Our target was a LuxR C-terminal-related transcriptional regulator from Enterobacteriaceae, possibly just one domain of the full protein. The site combined a helical surface with an exposed strand, and the binder was a 126-residue nanobody.

Here is the target: HSETIYYIKRNKCNTNSSTITVLTNREVDILRYLVSVLSNKEIADKLLLSNKTVSAHKSNIYGKLGLHSIVELIDYAKLYELI

And here is the starting nanobody: QVQLQESGGGLVQAGGSLRLSCAASGNISNITSIGWYRQAPGKERELVASISMFGSTGYADSVKGRFTISRDNAKNTVYLQMNSLKPEDTAVYYCAARANARGGFGGGPIILYAYWGQGTQVTVSS

Here is the predicted structure of the unmutated complex.
Amino acid sequence: HSETIYYIKRNKCNTNSSTITVLTNREVDILRYLVSVLSNKEIADKLLLSNKTVSAHKSNIYGKLGLHSIVELIDYAKLYELI
Amino acid sequence: QVQLQESGGGLVQAGGSLRLSCAASGNISNITSIGWYRQAPGKERELVASISMFGSTGYADSVKGRFTISRDNAKNTVYLQMNSLKPEDTAVYYCAARANARGGFGGGPIILYAYWGQGTQVTVSS
């Protein structure tokens, strides 16, 4: 039922195109750890990633969701039953 | 299924002020953030300011202290108050909303859809 799909690439002609932004499975995993209050180091260890890579994913998650703090990320996760 | 209608653009002298409005309608319950973007000729579109569904705000460094984003929930409208305008603020300003299309419940990806307004021209003369 995720069939209301906005995957359609659209030409940049004369209408503002709609875009689809995806938090990847890796980003969702990192989101779940962030809202469980794991540090970047702890997340890196669990996922076998560098701290730098975790930090980059963290920035992407906040940017994609349009959120500005960990408190908001936790509230978002609760609202959408991710935790 | 979200429609955004922008208004408030125009011509203003340097040092002046404008207030842009972005009225949201349609299926707005899943909007996670609304932001203002701008695109000057020959430049890439850049985020100017955003306000989250929880009320927090973020600003580009170039506009901090001069621009204020706010929301009127009764009108489903987001405002960008632009003070102390400079010629370099000249651009087409776009309102955009991000909305959940599908959550990652059960371990899958989270899909968000971005809805864009048509843009409003802001021109700041010296």
């Amino acid at each position: 039922h995720s069939e209301t799909i906005y995957y359609i690439k659209r030409n940049k002609c004369n209408t503002n195109s709609s875009t689809i932004t995806v938090l990847t499975n890796r980003e969702v995993d990192i989101l779940r750890y962030l809202v469980s209050v794991l540090s970047n180091k702890e997340i890196a260890d669990k996922l076998l990633l560098s701290n730098k890579t975790v930090s980059a994913h963290k920035s992407n998650i906040y940017g994609k969701l349009g959120l500005h703090s960990i408190v908001e990320l936790i509230d978002y996760a609760k609202l959408y039953e991710l935790i | 299924q979200v429609q955004l209608q922008e208004s408030g653009g125009g011509l203003v002298q340097a040092g002046g002020s404008l207030r842009l409005s972005c009225a949201a309608s349609g299926n707005i319950s899943n909007i996670t953030s609304i932001g203002w973007y701008r695109q000057a000729p020959g430049k890439e579109r850049e985020l100017v300011a955003s306000i989250s569904m929880f009320g927090s705000t973020g600003y580009a460094d170039s506009v901090k202290g001069r621009f204020t984003i706010s929301r009127d929930n009764a009108k489903n409208t987001v405002y960008l108050q632009m003070n102390s305008l400079k010629p370099e603020d000249t651009a087409v300003y776009y309102c955009a909303a991000r909305a959940n299309a599908r959550g990652g419940f059960g371990g899958g990806p989270i899909i968000l859809y971005a809805y864009w307004g048509q843009g409003t021209q802001v021109t700041v003369s010296s």

Numbering runs sequentially along each chain, not by an antibody scheme. Every structure and binding change here was predicted computationally, and none was observed experimentally.

At the start, CDR1 and CDR2 met the target between L65 and Y80, while CDR3 ran along the strand from T19 to L23. Each candidate was built on, and compared with, the best design so far, which I'll call the template. Mutations are always in the nanobody.

## Candidate 1: R98A+G104S

We began in CDR3, where R98 only grazed the target's T21, G63 and K64, and G104 had no steady contact. With R98A+G104S, the model expected engagement to be preserved, so the template stayed. A98 brushed K64, and S104 remained unengaged. Apparently neither original residue had been contributing much.

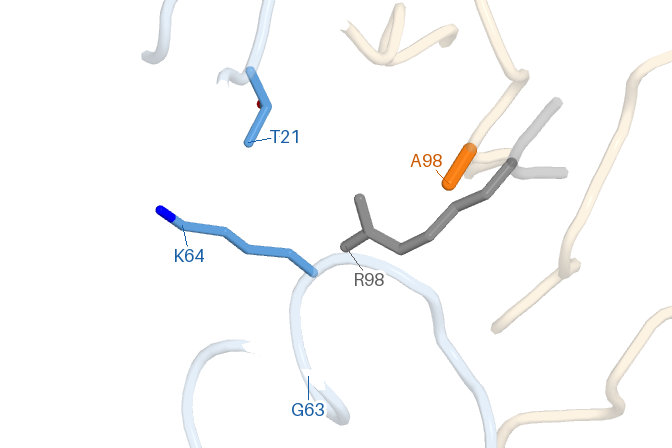
R98A beside target T21, G63 and K64, with the old side chain in gray, the new one in orange and target residues in blue. In every panel, a dashed line is a polar contact in that particular model; a bond that most other predictions lack is treated as absent in the text.

## Candidate 2: Y113S

Y113, also in CDR3, rested against the target's I20. The predicted outcome of Y113S was an essentially unchanged complex, and the tyrosine stayed. Serine only skimmed T19 and I20, suggesting that the ring's packing was dispensable.

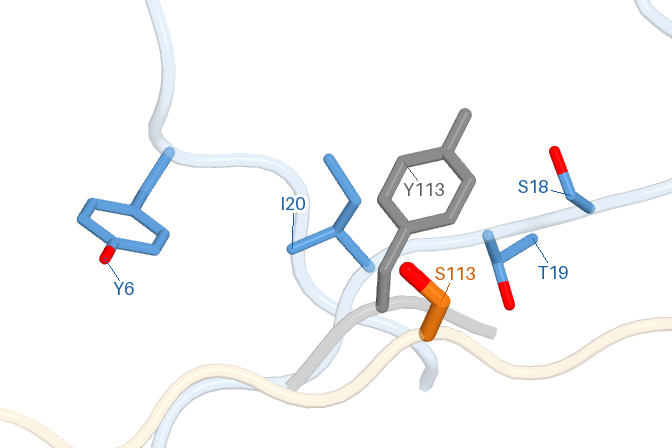
Y113S with target Y6, S18, T19 and I20.

## Candidate 3: F54L+S56K

In CDR2, F54 lay against the target's L67, E72, D75 and Y76, while S56 hydrogen-bonded to H68 and E72. The F54L+S56K variant was predicted to bind far less tightly than the template. The model could not place it reliably, and this pair alone could not tell us which mutation was responsible.

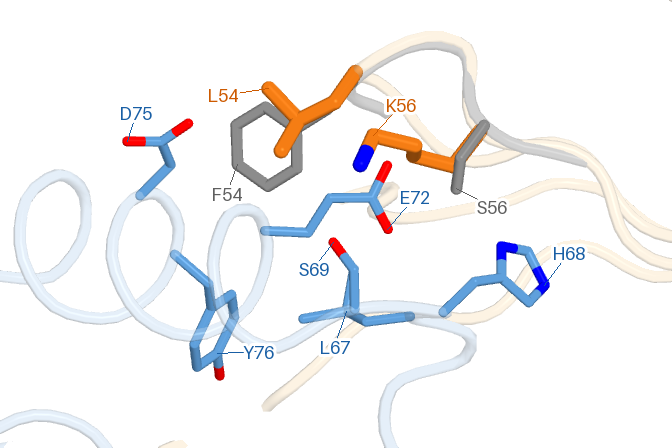
F54L+S56K overlaid on the template's pose, with target L67, H68, E72, D75 and Y76.

## Candidate 4: F54L

Next came F54L alone, replacing the ring that covered target L67, E72, D75 and Y76. Honestly, in the model this looked like a big step backward. Again no trustworthy pose emerged. Leucine is hydrophobic too, so the patch probably needed the ring's broad, flat face. F54L was enough to explain the previous result, leaving the effect of S56K unknown.

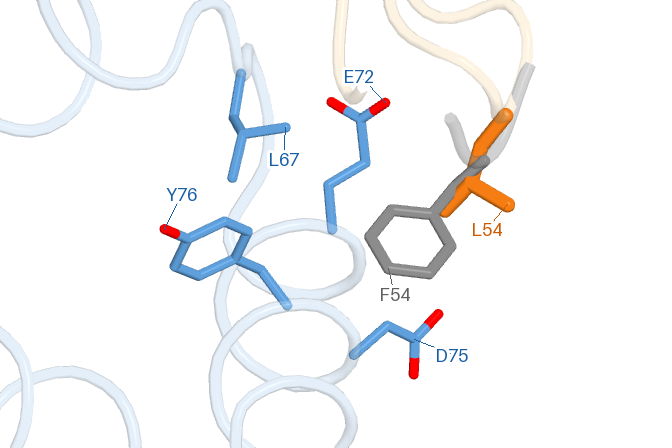
F54L with target L67, E72, D75 and Y76.

## Candidate 5: A114L

A114 in CDR3 made a backbone-to-backbone hydrogen bond with the target's T19. If the binder took on A114L, its predicted engagement was about the same, so we kept the template. Leucine retained that bond, and the extra bulk seemed to be tolerated without being useful.

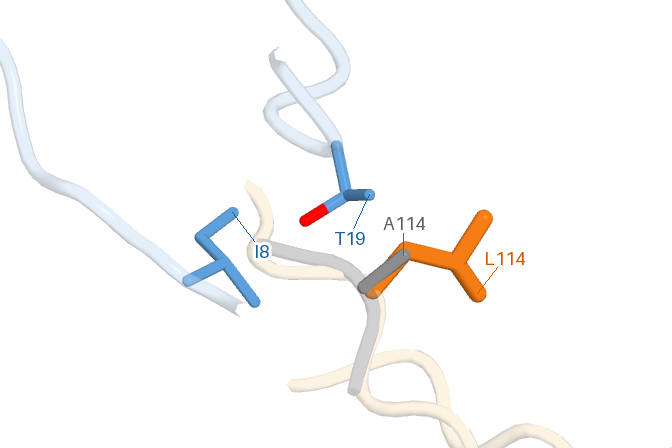
A114L with target I8 and T19.

## Candidate 6: L112G

L112 did two jobs in CDR3: its backbone paired with the target's T21, and its side chain leaned on L65. The computed outcome of L112G was a destabilized complex. Glycine lost both interactions and merely grazed I20 and V22, while the binder's T32 lost its hold on L65 and Y76. Removing a hydrophobic anchor and loosening the backbone probably both hurt.

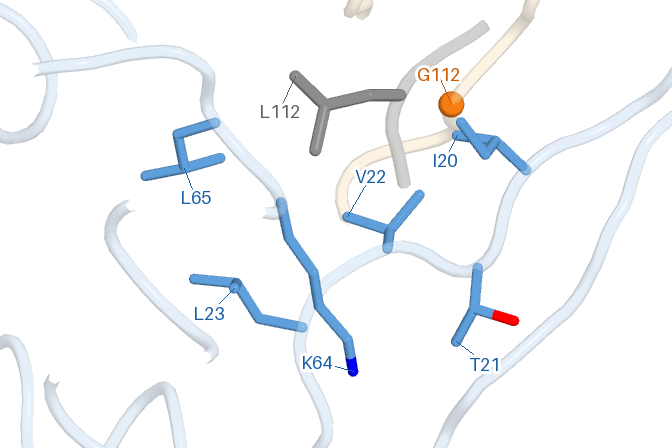
L112G with target I20, T21, V22, L23, K64 and L65.

## Candidate 7: S52R

Back in CDR2, S52 hydrogen-bonded to the target's E72. The S52R variant was expected to bind much more weakly than the template, and it had no dependable pose. Arginine beside glutamate sounds attractive, but there was probably no room for so long a side chain.

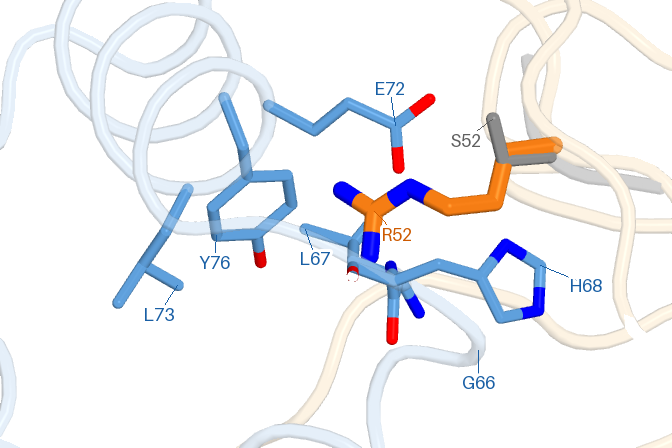
S52R overlaid on the template's pose, with target G66, L67, H68, E72, L73 and Y76.

## Candidate 8: R98N

R98N replaced the arginine that sat loosely by target T21, G63 and K64. Frankly, the prediction looked like a wash, and the template stood. Asparagine only brushed K64, just as alanine had, so this template apparently did not need a positive charge there.

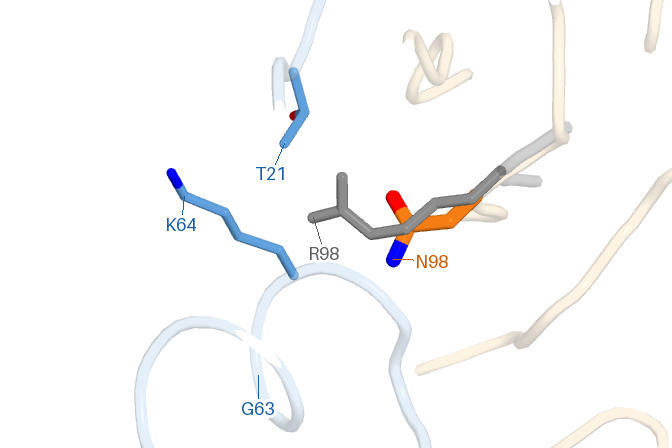
R98N with target T21, G63 and K64.

## Candidate 9: N30F+Y113V

N30 in CDR1 hydrogen-bonded to the target's Y80, and Y113 contacted I20. With N30F+Y113V, modelled engagement held steady, and neither mutation was kept. F30 hardly reached Y80, and V113 skimmed S18 and T19. Meanwhile, the binder's framework residue W116 gained contacts with S18 and T19. Either the lost interactions were minor or these gains offset them.

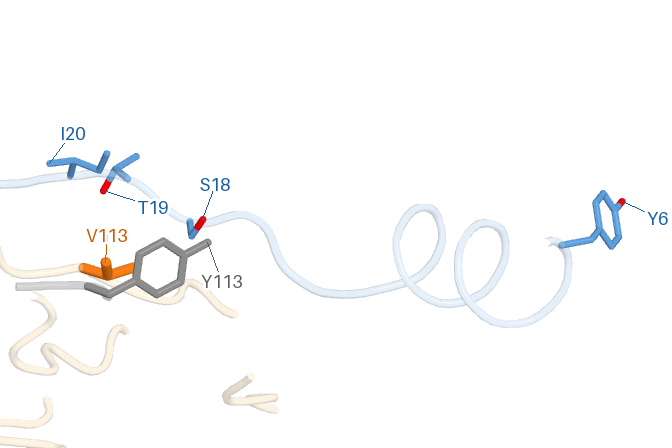
Y113V with target Y6, S18, T19 and I20.

## Candidate 10: S50K+L112I

S50 in CDR2 hydrogen-bonded to the target's H68, while L112 engaged T21 and L65. The predicted outcome of S50K+L112I was severe destabilization, with no reliable placement. Lysine might have crowded H68, or isoleucine's branching might have fitted poorly, but neither mutation was tried alone.

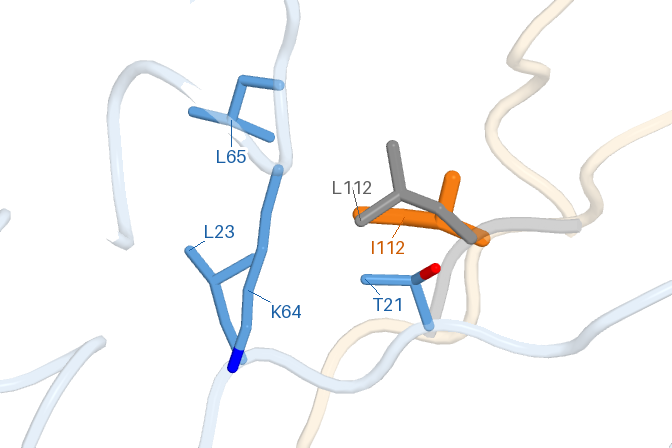
L112I overlaid on the template's pose, with target T21, L23, K64 and L65.

## Candidate 11: F54T

F54T put a small polar residue where the ring met target L67, E72, D75 and Y76. This variant was computed to bind far less tightly than the template, and its pose was uncertain. Taken with leucine, it suggested that smaller side chains, polar or not, could not cover this patch.

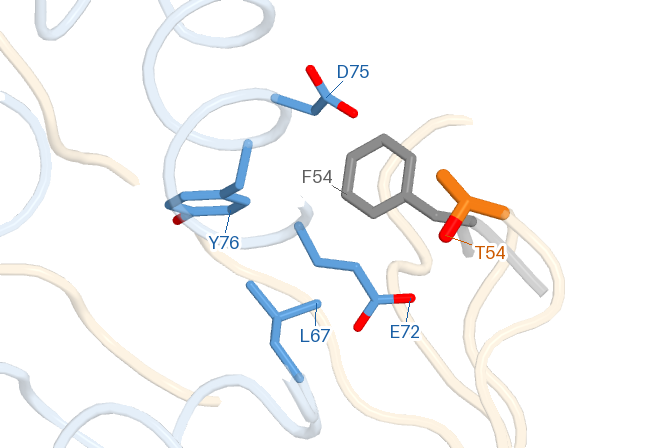
F54T overlaid on the template's pose, with target L67, E72, D75 and Y76.

## Candidate 12: S50Y

S50Y exchanged the serine that bonded to target H68 for an aromatic residue. Honestly, the modelled mutant looked like a step backward. No convincing pose was found, so I can only infer that a small hydroxyl side chain fitted beside H68 where a bulky one did not.

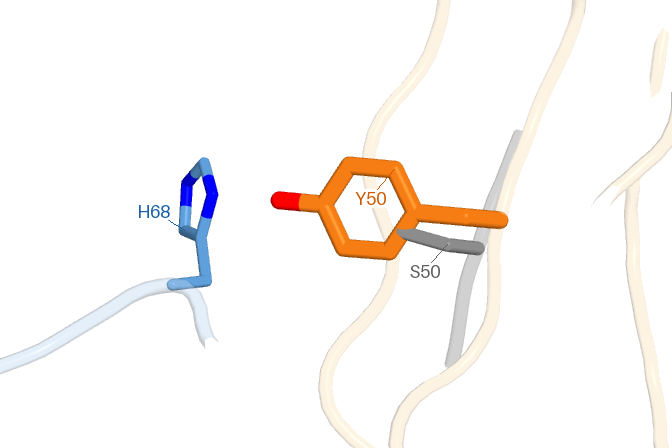
S50Y with target H68.

## Candidate 13: L112E

L112E introduced a charge where leucine paired with target T21 and touched L65. With this mutation, engagement was expected to be badly impaired, and the model settled on no clear pose. Burying a carboxylate against a hydrophobic surface is costly, which may explain why glutamate fared even worse than glycine.

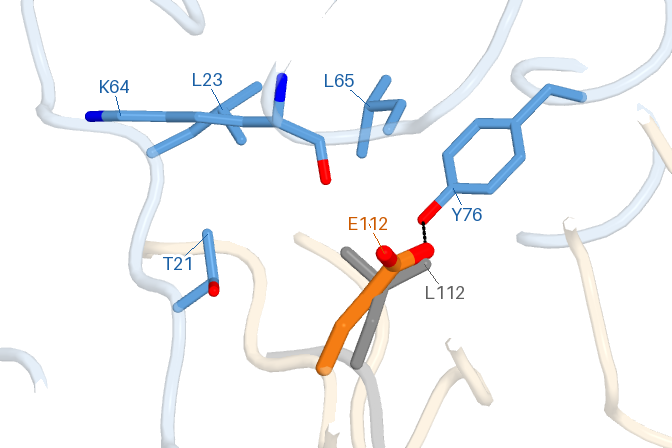
L112E with target T21, L23, K64, L65 and Y76.

## Candidate 14: A114T

A114T changed the alanine whose backbone paired with target T19. The predicted outcome was a stabilized complex, and this became the template. T114 kept the backbone bond, while the binder's R98 engaged K64 and its W116 settled against S18. Threonine branches at its beta carbon and favors extended strands, so it may have steadied the pairing in a way leucine had not.

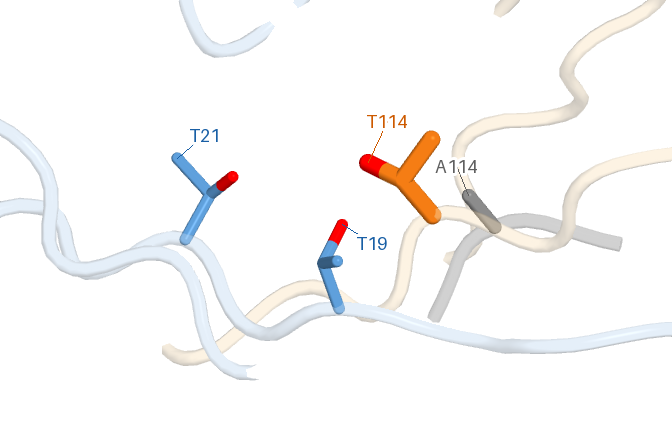
A114T with target T19 and T21.

## Candidate 15: S52L+G104Y

In this template, S52 still bonded to the target's E72, and G104's backbone bonded to the target's R32. The S52L+G104Y variant was predicted to bind much less tightly. L52 lay against L67, E72, D75 and Y76 without the hydrogen bond, Y104 had no lasting contact, and the binder's S50 lost H68. Leucine may have intruded on the patch F54 had occupied, although G104Y could have shared the blame.

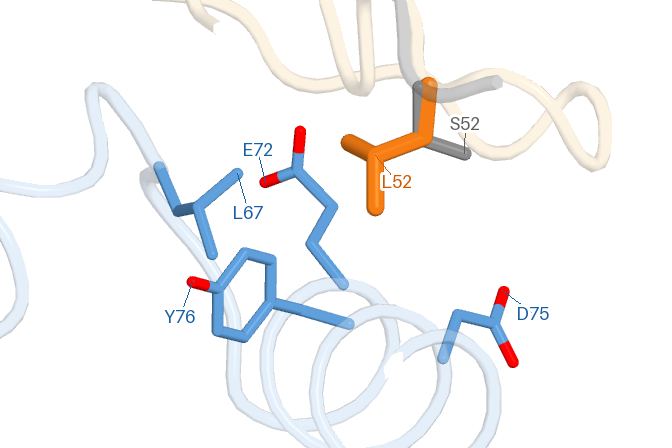
S52L, with the template overlaid on the variant's pose, beside target L67, E72, D75 and Y76.

## Candidate 16: T32I

T32 in CDR1 hydrogen-bonded to the backbone of target L65 and rested on Y76. Honestly, T32I looked like an improvement in the model, and it joined A114T in the template. Isoleucine nestled against L65, L67 and Y76, while the binder's S33 picked up the bond to L65. The design probably gained hydrophobic contact without leaving that backbone group unsatisfied.

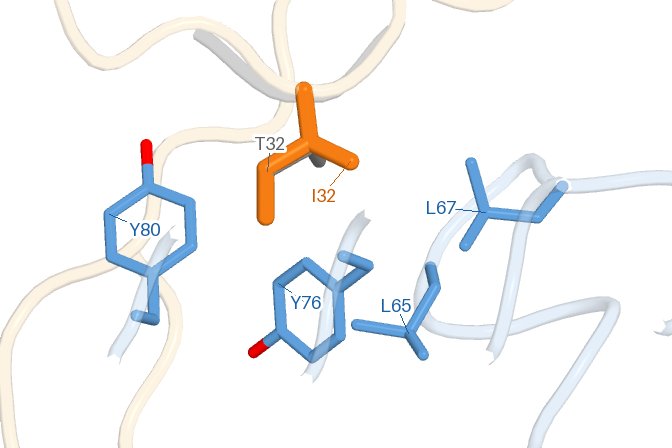
T32I with target L65, L67, Y76 and Y80.

## Candidate 17: S56G+R98I

S56 bonded to target H68 and E72, and R98 by now formed a salt bridge with E3 as well as contacting K64. With S56G+R98I, predicted engagement was enhanced, and both mutations were carried forward. G56 bonded to H68 and E72 through its backbone, while I98 only grazed the stretch from G63 to G66. Glycine may have let CDR2 fit more comfortably, but the contacts did not explain the gain, and neither mutation could be credited alone.

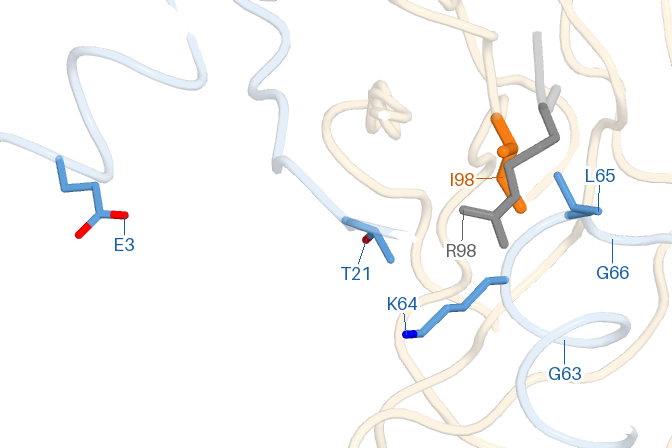
R98I with target E3, T21, G63, K64, L65 and G66.

The best design overall carried T32I+S56G+R98I+A114T. It had a confidently modelled interface and was predicted to bind far better than the starting nanobody.

Here is its sequence: QVQLQESGGGLVQAGGSLRLSCAASGNISNIISIGWYRQAPGKERELVASISMFGGTGYADSVKGRFTISRDNAKNTVYLQMNSLKPEDTAVYYCAAIANARGGFGGGPIILYTYWGQGTQVTVSS

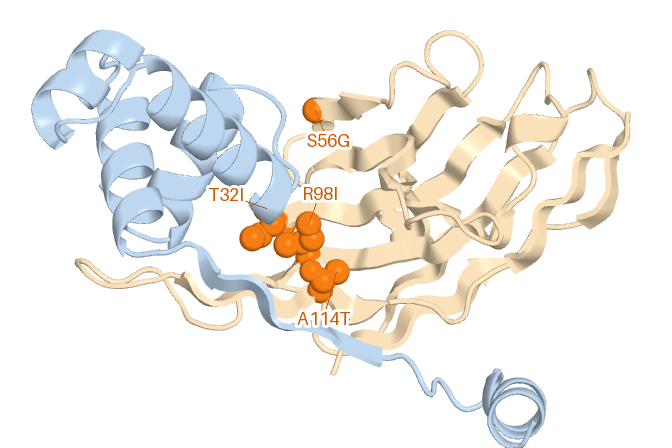
The final complex, with the target in pale blue, the binder in pale orange and side chains that differ from the start as orange spheres.

So what did this target want? On the helical side, the predictions favored an aromatic ring at binder position 54 and a hydrophobic residue at 32, both meeting target L67 and Y76. They favored small hydrogen-bonding residues at 50 and 52, facing H68 and E72, while backbone bonds seemed sufficient at 56. Along the target's strand, they favored backbone pairing from binder positions 110, 112 and 114, with leucine at 112 reaching L65 and strand-friendly threonine at 114.

Binder positions 30, 98 and 113 looked more forgiving. What the predictions argued against was bulk at 50 or 52, losing the ring at 54, and glycine or a negative charge at 112.